Scientist: The site on this bacterial NAD(P)H-dependent oxidoreductase mixes charged and nonpolar side chains across helices and loops. How does an antibody Fv cover such a surface while compensating the polar groups it takes out of water?

The target is: MKKILVFSTSNSKNSINQKFAKYVANLIPNIKTTLLDINDFEMPIYSIDRENTYGIHPLAHDFKKNVKGHDALIISLAEHNGAYTAAFKNIFDWISRINDGSIWYDKPILLLSTSPGPRGAKTVLNTAKVTFGLMSKGEVTPFSLPEFNKNFDTNTGITDTLLKNELDKCITNFTNSI

The starting Fv is: VH: EVQLVESGGGLVKPGGSLKLSCTASGFSVSSYAMSWVRQTPEKRLEWVAFISYKEGKTYYPDTVKGRFTISRDNAENTLYLQMSSLKSEDTAIYYCARGNGGPLDYWGLGTTLTVSS VL: DIQMTQSPSSLSASLGGRVTITCKASQDIEKLVAWYQHKPGKGPRLLIHYSKTLAPGIPSRFSGSGSGRDYSFSISNLEPEDVATYYCLQYEDLYSFGAGTKLELK

Predicted starting complex, target first:
Amino acid sequence: MKKILVFSTSNSKNSINQKFAKYVANLIPNIKTTLLDINDFEMPIYSIDRENTYGIHPLAHDFKKNVKGHDALIISLAEHNGAYTAAFKNIFDWISRINDGSIWYDKPILLLSTSPGPRGAKTVLNTAKVTFGLMSKGEVTPFSLPEFNKNFDTNTGITDTLLKNELDKCITNFTNSI
Amino acid sequence: EVQLVESGGGLVKPGGSLKLSCTASGFSVSSYAMSWVRQTPEKRLEWVAFISYKEGKTYYPDTVKGRFTISRDNAENTLYLQMSSLKSEDTAIYYCARGNGGPLDYWGLGTTLTVSS
Amino acid sequence: DIQMTQSPSSLSASLGGRVTITCKASQDIEKLVAWYQHKPGKGPRLLIHYSKTLAPGIPSRFSGSGSGRDYSFSISNLEPEDVATYYCLQYEDLYSFGAGTKLELK
Repeated sequence: MKKILVFSTSNSKNSINQKFAKYVANLIPNIKTTLLDINDFEMPIYSIDRENTYGIHPLAHDFKKNVKGHDALIISLAEHNGAYTAAFKNIFDWISRINDGSIWYDKPILLLSTSPGPRGAKTVLNTAKVTFGLMSKGEVTPFSLPEFNKNFDTNTGITDTLLKNELDKCITNFTNSI
Repeated sequence: EVQLVESGGGLVKPGGSLKLSCTASGFSVSSYAMSWVRQTPEKRLEWVAFISYKEGKTYYPDTVKGRFTISRDNAENTLYLQMSSLKSEDTAIYYCARGNGGPLDYWGLGTTLTVSS
Repeated sequence: DIQMTQSPSSLSASLGGRVTITCKASQDIEKLVAWYQHKPGKGPRLLIHYSKTLAPGIPSRFSGSGSGRDYSFSISNLEPEDVATYYCLQYEDLYSFGAGTKLELK
């Protein structure tokens, strides 16, 4: 049974990105899911001076160990000011310093984003698609869900037929890449 | 399993010298910041030497600067503390400790130095 | 040098109870605080780092909090093995320890 690591890059307890990531993971049959809370990986802001003096923060190693222990990733990106959340970017900066393999160990990634607005956090999604593609050989499958409150119902999932069909194609591509 | 084993403590007269050793297993001393910390008879913990994660830069508090030298031998996986011009105030249990991103996460059992006439 | 003022110097508490120890730094240390348990004949044991993050294998009855200059450490549901001396450590600028708190059971 394939193991999939699932997390939102939002540090909010009631994140729409966390809800969306959980929903998408539940659509995939015959997998074991680990839901990771990035709030368990709070670290001081990355600095080369901190690394050179004290070494790499132990929670960065723990985060990367979780990645290594899974066959694939589902990541739902929150967008703050057109970019990654500060919480996720800090984790990303710390783990990028670990030299035991590529940042995502070349694992396949289903890369999601969502927001309340019509852009669906697409700016950060496009940034991450490019960056992760350069830093890791695993296939990155992107999908953006615009207007979360309009297009997502907690009980029934995605309410727009065209968006649901697009997501289903992304899920098929992702599962074939595992 | 991470282990740190200190050795080389003993009784020394004031003005004397002594070299402490700390043998590591389960990790490489070259891959971590390493420190010596002492516990005084008053049960105070005092950091006395630090060697950085990268480039092996060394740091000391003013109380021991110029008298103590930390070093490591990567081939023997061993950390050293060379102490000279010893004073009665240097009497303590000396611990070897591993730094892991800041905090000292593994410590040895300590070795005792007594400086007495 | 950054000074860490730890209080109280000693505590006496009952099994199953709760204790709180504080450390005040002489300047803002940005949560770069660890807490240690020390028993005679053993090396100190890391319990908490970065103000509130439990070290591996440490039970959740140990907790930490604080920011800026003011930090707290608590043990709930006290057990006999918790009899020890406890120290805070700042690691914002190398290392400084608090004076320690000796915990005894009633």

Colleague: We can compare each mutant with the reference, meaning the best design so far. All structures and binding effects here are inferred by computation, not measured. HC and LC mark the binder's heavy and light chains, numbered sequentially rather than by an antibody scheme.

Scientist: What does LC T53→W, in CDR-L2, do to the interaction with the target?

Colleague: It is predicted to tighten it greatly. Threonine rests against target L59 alone. Tryptophan keeps that contact, reaches target D40 and hydrogen-bonds to the backbone of target E42. Its broad ring with an NH donor probably suits a patch that is partly nonpolar and partly polar. This mutant becomes the reference.

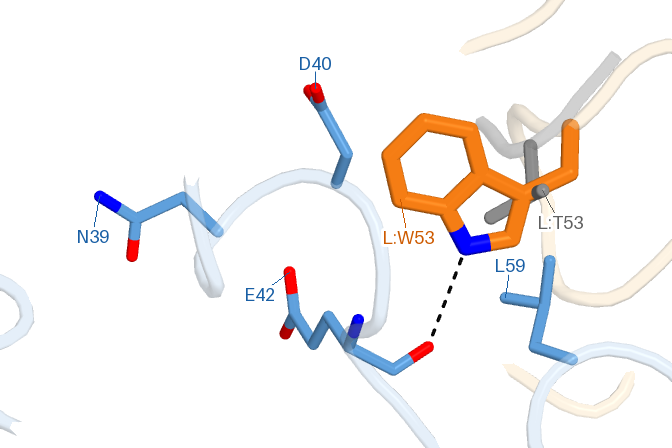
LC T53→W, with the old side chain in gray, the new one in orange, and target N39, D40, E42 and L59 in blue. Here and below, any dashes link polar atoms that lie close in one sampled model; only those that persist from model to model count as bonds in the text.

Scientist: Weaker or stronger: the binder with HC G102→M, in CDR-H3?

Colleague: Weaker, by prediction. Glycine only grazes target Y54. Methionine lies against target P58, but the hydrogen bond from the LC Y91 backbone to target Y54 disappears. The added bulk may disturb the neighboring fit, and the reference stays.

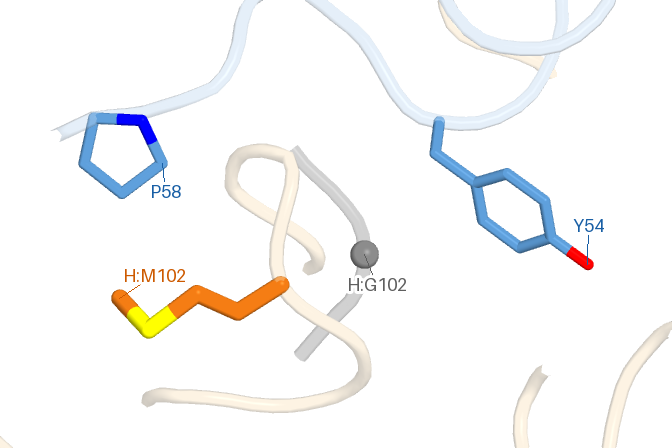
HC G102→M beside target Y54 and P58.

Scientist: What does HC N100→L, in the same loop, do to binding?

Colleague: It weakens predicted binding sharply, so asparagine stays. Asparagine brushes target Y54, I56 and P58, whereas leucine settles against P58 only. Those contacts don't explain so large a loss, though the polar amide might help shape the loop.

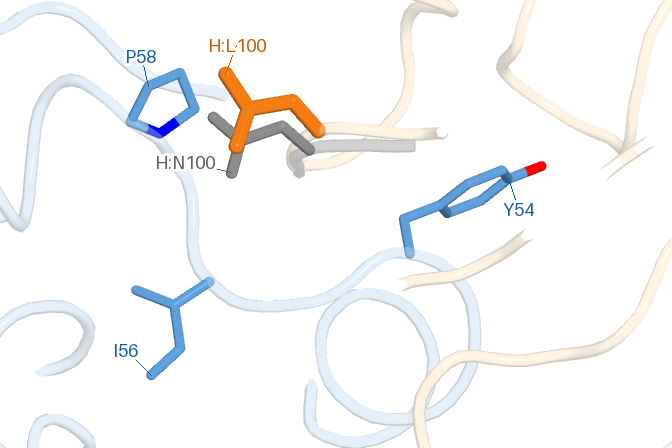
HC N100→L beside target Y54, I56 and P58.

Scientist: Evaluate LC Y91→D, in CDR-L3: better binder, worse binder, or equivalent?

Colleague: A better binder, as modelled. Like tyrosine, aspartate hydrogen-bonds through its backbone to target Y54. It also nestles against that residue and adds a salt bridge and a backbone hydrogen bond to target R50. The arginine loses its salt bridge with LC E30, but gains contact with LC L32 and a hydrogen bond with the HC G101 backbone. A small acid seems to draw it further into the interface. This is the new reference.

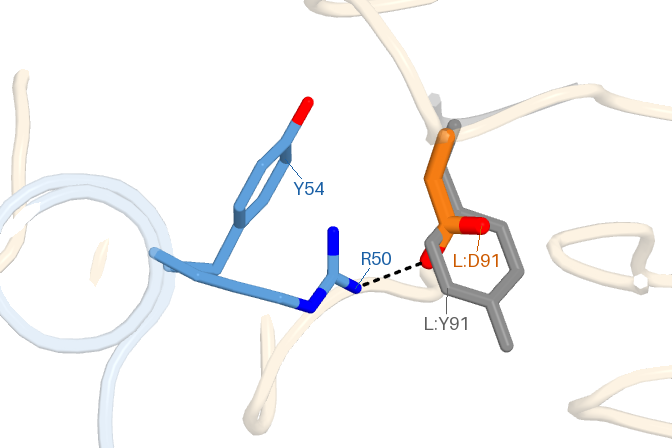
LC Y91→D beside target R50 and Y54.

Scientist: Say what LC Y95→N, also in CDR-L3, does to the interaction.

Colleague: It loosens the computed interaction. The binder's tyrosine lies against target Y54, while asparagine makes no lasting contact with the target. The short amide presumably cannot replace the ring's reach and surface, so tyrosine is retained.

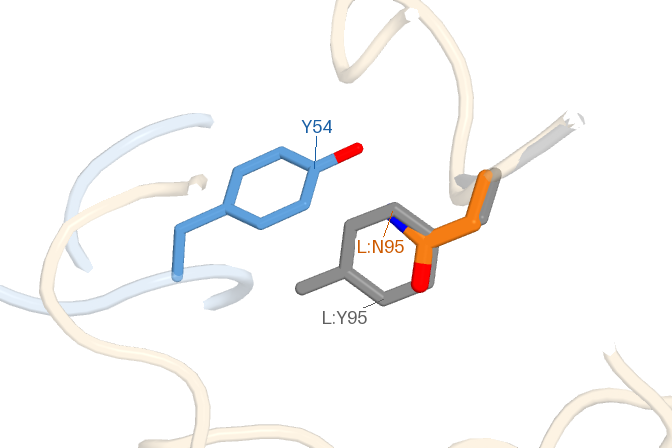
LC Y95→N beside target Y54.

Scientist: Is the binder weaker or stronger with LC Y50→W, in CDR-L2?

Colleague: Much weaker, the prediction says. Either ring covers target E42, M43 and P44, but with tryptophan, LC K31 loses its salt bridge to target E42 and HC Y53 loses its backbone hydrogen bond with target N52. The larger ring may shift how the whole Fv sits. The reference is unchanged.

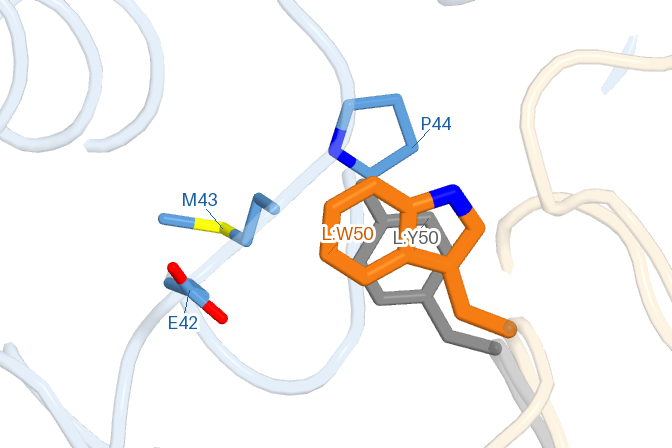
LC Y50→W beside target E42, M43 and P44.

Scientist: What do HC E55→F, in CDR-H2, and HC P103→G, in CDR-H3, do to binding together?

Colleague: They are expected to strengthen it. The glutamate has no steady partner on the target, and phenylalanine only skims target N52. Neither residue at HC 103 holds a contact, so the interface offers little explanation. Removing a charge near an acidic surface or freeing CDR-H3 might help, but neither replacement can be credited alone. Both enter the reference.

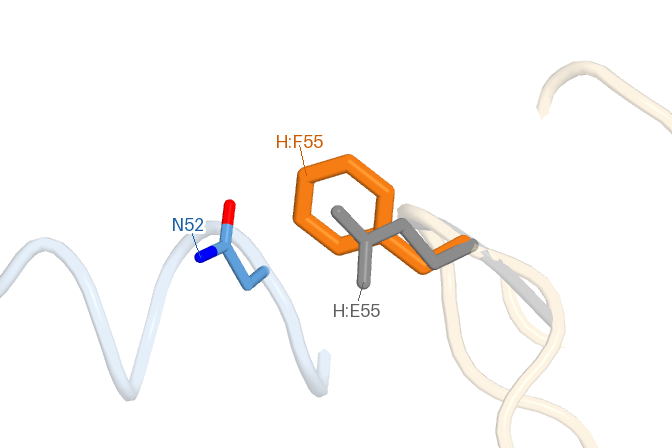
HC E55→F beside target N52.

Scientist: Evaluate HC Y53→I, in CDR-H2, with LC L94→F, in CDR-L3: better, worse, or equivalent?

Colleague: A worse binder, as computed. HC Y53 lies across target E51, N52 and G55 and pairs backbone to backbone with target N52 and T53. Isoleucine gives up the E51 contact and the N52 hydrogen bond. At LC 94 the backbone still bonds to target Y54, but the corresponding bond from LC D91 is lost. Either replacement could be responsible, and neither is kept.

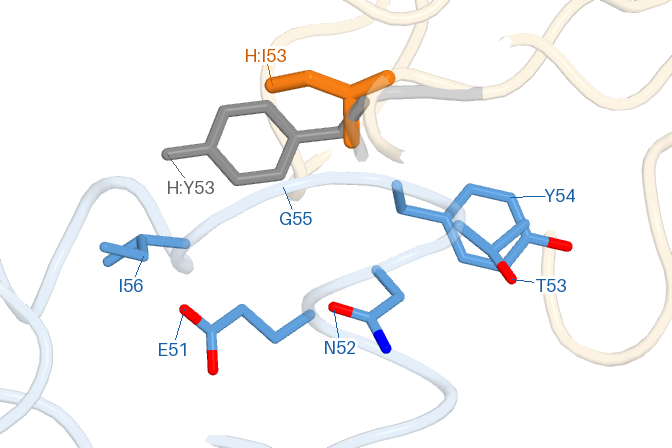
HC Y53→I beside the target stretch from E51 to I56.

Scientist: What does HC G102→P do to the interaction?

Colleague: It is predicted to loosen it. In the current reference, this glycine lightly touches target H57 and P58. Proline presses against target Y54, which loses contact with HC A33. Target R50 also loses its contact with LC L32 and its hydrogen bond with the LC D91 backbone, and pairs again with LC E30. As with methionine, a local gain comes with losses nearby, suggesting that the loop needs glycine's small size or flexibility. Glycine stays.

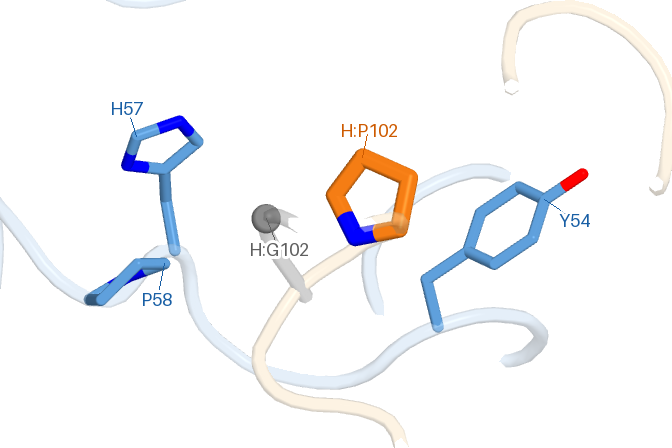
HC G102→P beside target Y54, H57 and P58.

Scientist: Weaker or stronger: the mutant with HC Y53→G and LC L94→R?

Colleague: Far weaker, by prediction, and it is set aside. The reference has HC Y53 along target E51, N52 and G55, and the LC L94 backbone bonded to target Y54. The mutant cannot be placed reliably on the target, so its contacts are unknown, and this pair alone can't show which replacement matters.

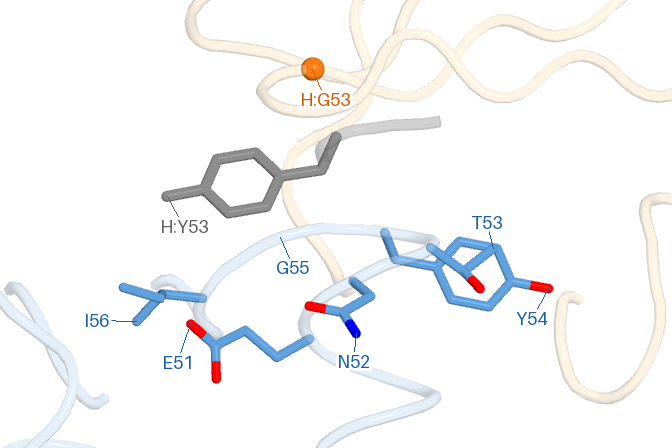
HC Y53→G, with the mutant laid onto the earlier design's pose, beside target E51 to I56.

Scientist: What does HC Y53→T do to binding?

Colleague: It weakens modelled binding. Threonine preserves the backbone pairing with target T53 and the contact with target G55, but lets go of target E51 and N52, probably because it is too short. HC K54 also comes near target R97, a like charge that may repel it. The reference stands.

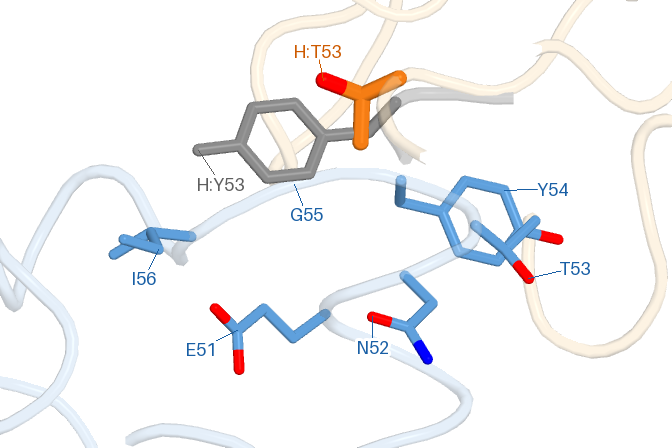
HC Y53→T beside target E51 to I56.

Scientist: And HC Y53→K: better binder, worse binder, or equivalent?

Colleague: Worse, according to the prediction, so it isn't adopted. Lysine keeps the backbone hydrogen bonds with target N52 and T53 and still meets target G55, yet no longer lies against target E51 and N52. That suggests backbone pairing is not enough, and that the flat ring makes its own contribution.

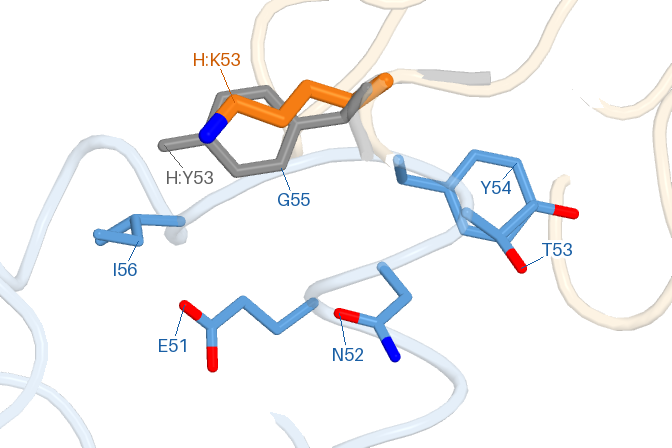
HC Y53→K beside target E51 to I56.

Scientist: Say what HC Y53→G alone does to the interaction.

Colleague: It loosens the predicted interaction severely. Again there is no trustworthy bound arrangement from which to read contacts. Glycine is thus enough for a large loss without LC L94→R, whose own effect remains unknown. Removing the side chain may both uncover the target surface and leave the backbone too mobile to pair well. Tyrosine remains.

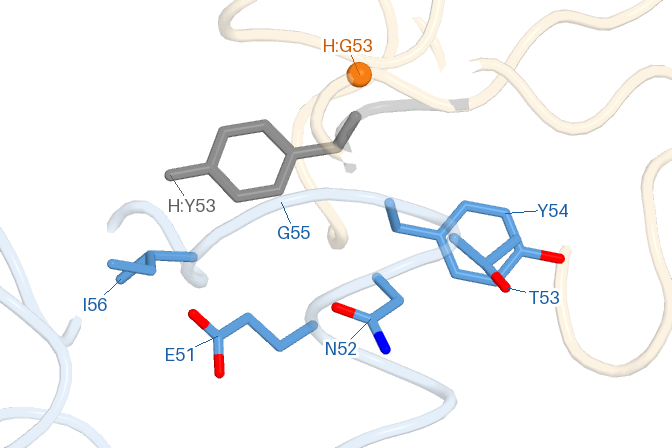
HC Y53→G beside target E51 to I56.

Scientist: Weaker or stronger: the binder with LC W53→T and LC D91→Y?

Colleague: Much weaker, as computed. These restore the starting residues. Threonine keeps target L59 but loses target D40 and E42. Tyrosine merely grazes target Y54 and lacks aspartate's bonds to target R50, which leaves LC L32 and returns to LC E30. The loss can't be divided between them, though it agrees with the earlier gain at each position. The reference holds.

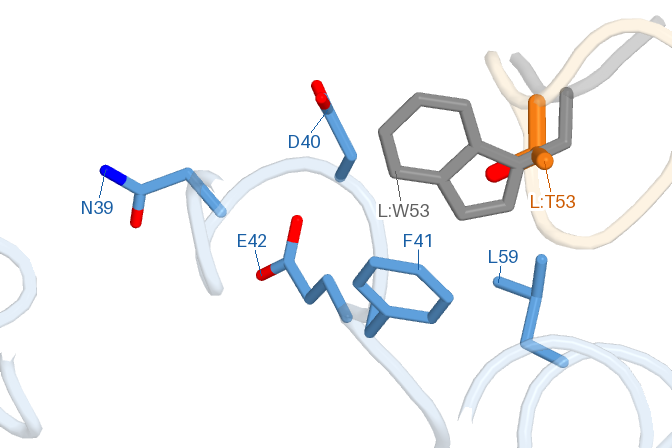
LC W53→T beside target N39, D40, F41, E42 and L59.

Scientist: What do LC W53→K and, in CDR-L3, LC D93→N do to binding?

Colleague: They are expected to weaken it. Lysine touches target L59 and hydrogen-bonds to the backbone of target D40, but lacks tryptophan's close fit against target D40 and E42 and its bond to the E42 backbone. At LC 93, either residue only brushes target Y54. The missing ring is a plausible cause, although the replacements aren't separated. Neither is carried forward.

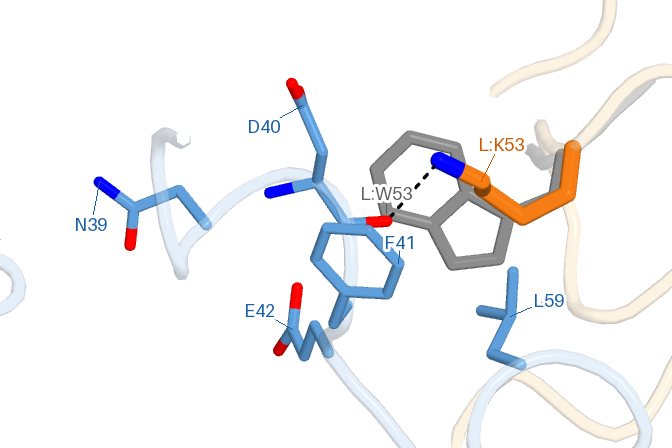
LC W53→K beside target N39, D40, F41, E42 and L59.

Scientist: Which design is best overall?

Colleague: The one combining LC T53→W, LC Y91→D, HC E55→F and HC P103→G. It is predicted to bind far better than the starting Fv, and its interface is modelled with confidence.

Its sequence is: VH: EVQLVESGGGLVKPGGSLKLSCTASGFSVSSYAMSWVRQTPEKRLEWVAFISYKFGKTYYPDTVKGRFTISRDNAENTLYLQMSSLKSEDTAIYYCARGNGGGLDYWGLGTTLTVSS VL: DIQMTQSPSSLSASLGGRVTITCKASQDIEKLVAWYQHKPGKGPRLLIHYSKWLAPGIPSRFSGSGSGRDYSFSISNLEPEDVATYYCLQDEDLYSFGAGTKLELK

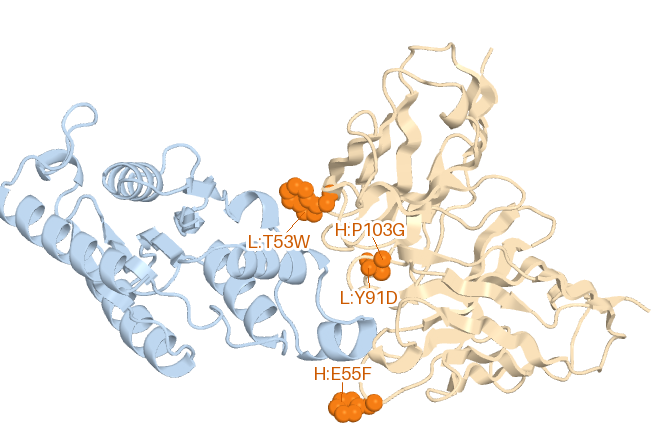
The final complex, with the target in pale blue, the binder in pale orange and the side chains that differ from the start as orange spheres.

Scientist: So what does this target want from a binder?

Colleague: The predictions favor tryptophan at LC 53, spanning target D40, E42 and L59, and a small acid at LC 91 to engage target R50. They favor tyrosines at HC 53 along target E51, N52 and G55, at LC 50 over target E42 to P44, and at LC 95 against target Y54. HC A33, HC F50 and the backbones of HC G101 and LC L94 also surround that target tyrosine, while LC K31 and K52 pair with target E42. HC F55 and G103 are supported only as a pair.

They disfavor trading the rings at HC 53, LC 53 or LC 95 for smaller or flexible side chains, but also enlarging LC Y50 to tryptophan. In CDR-H3 they favor keeping HC N100 and G102, since the nonpolar replacements tried there make closer local contact yet lower predicted binding.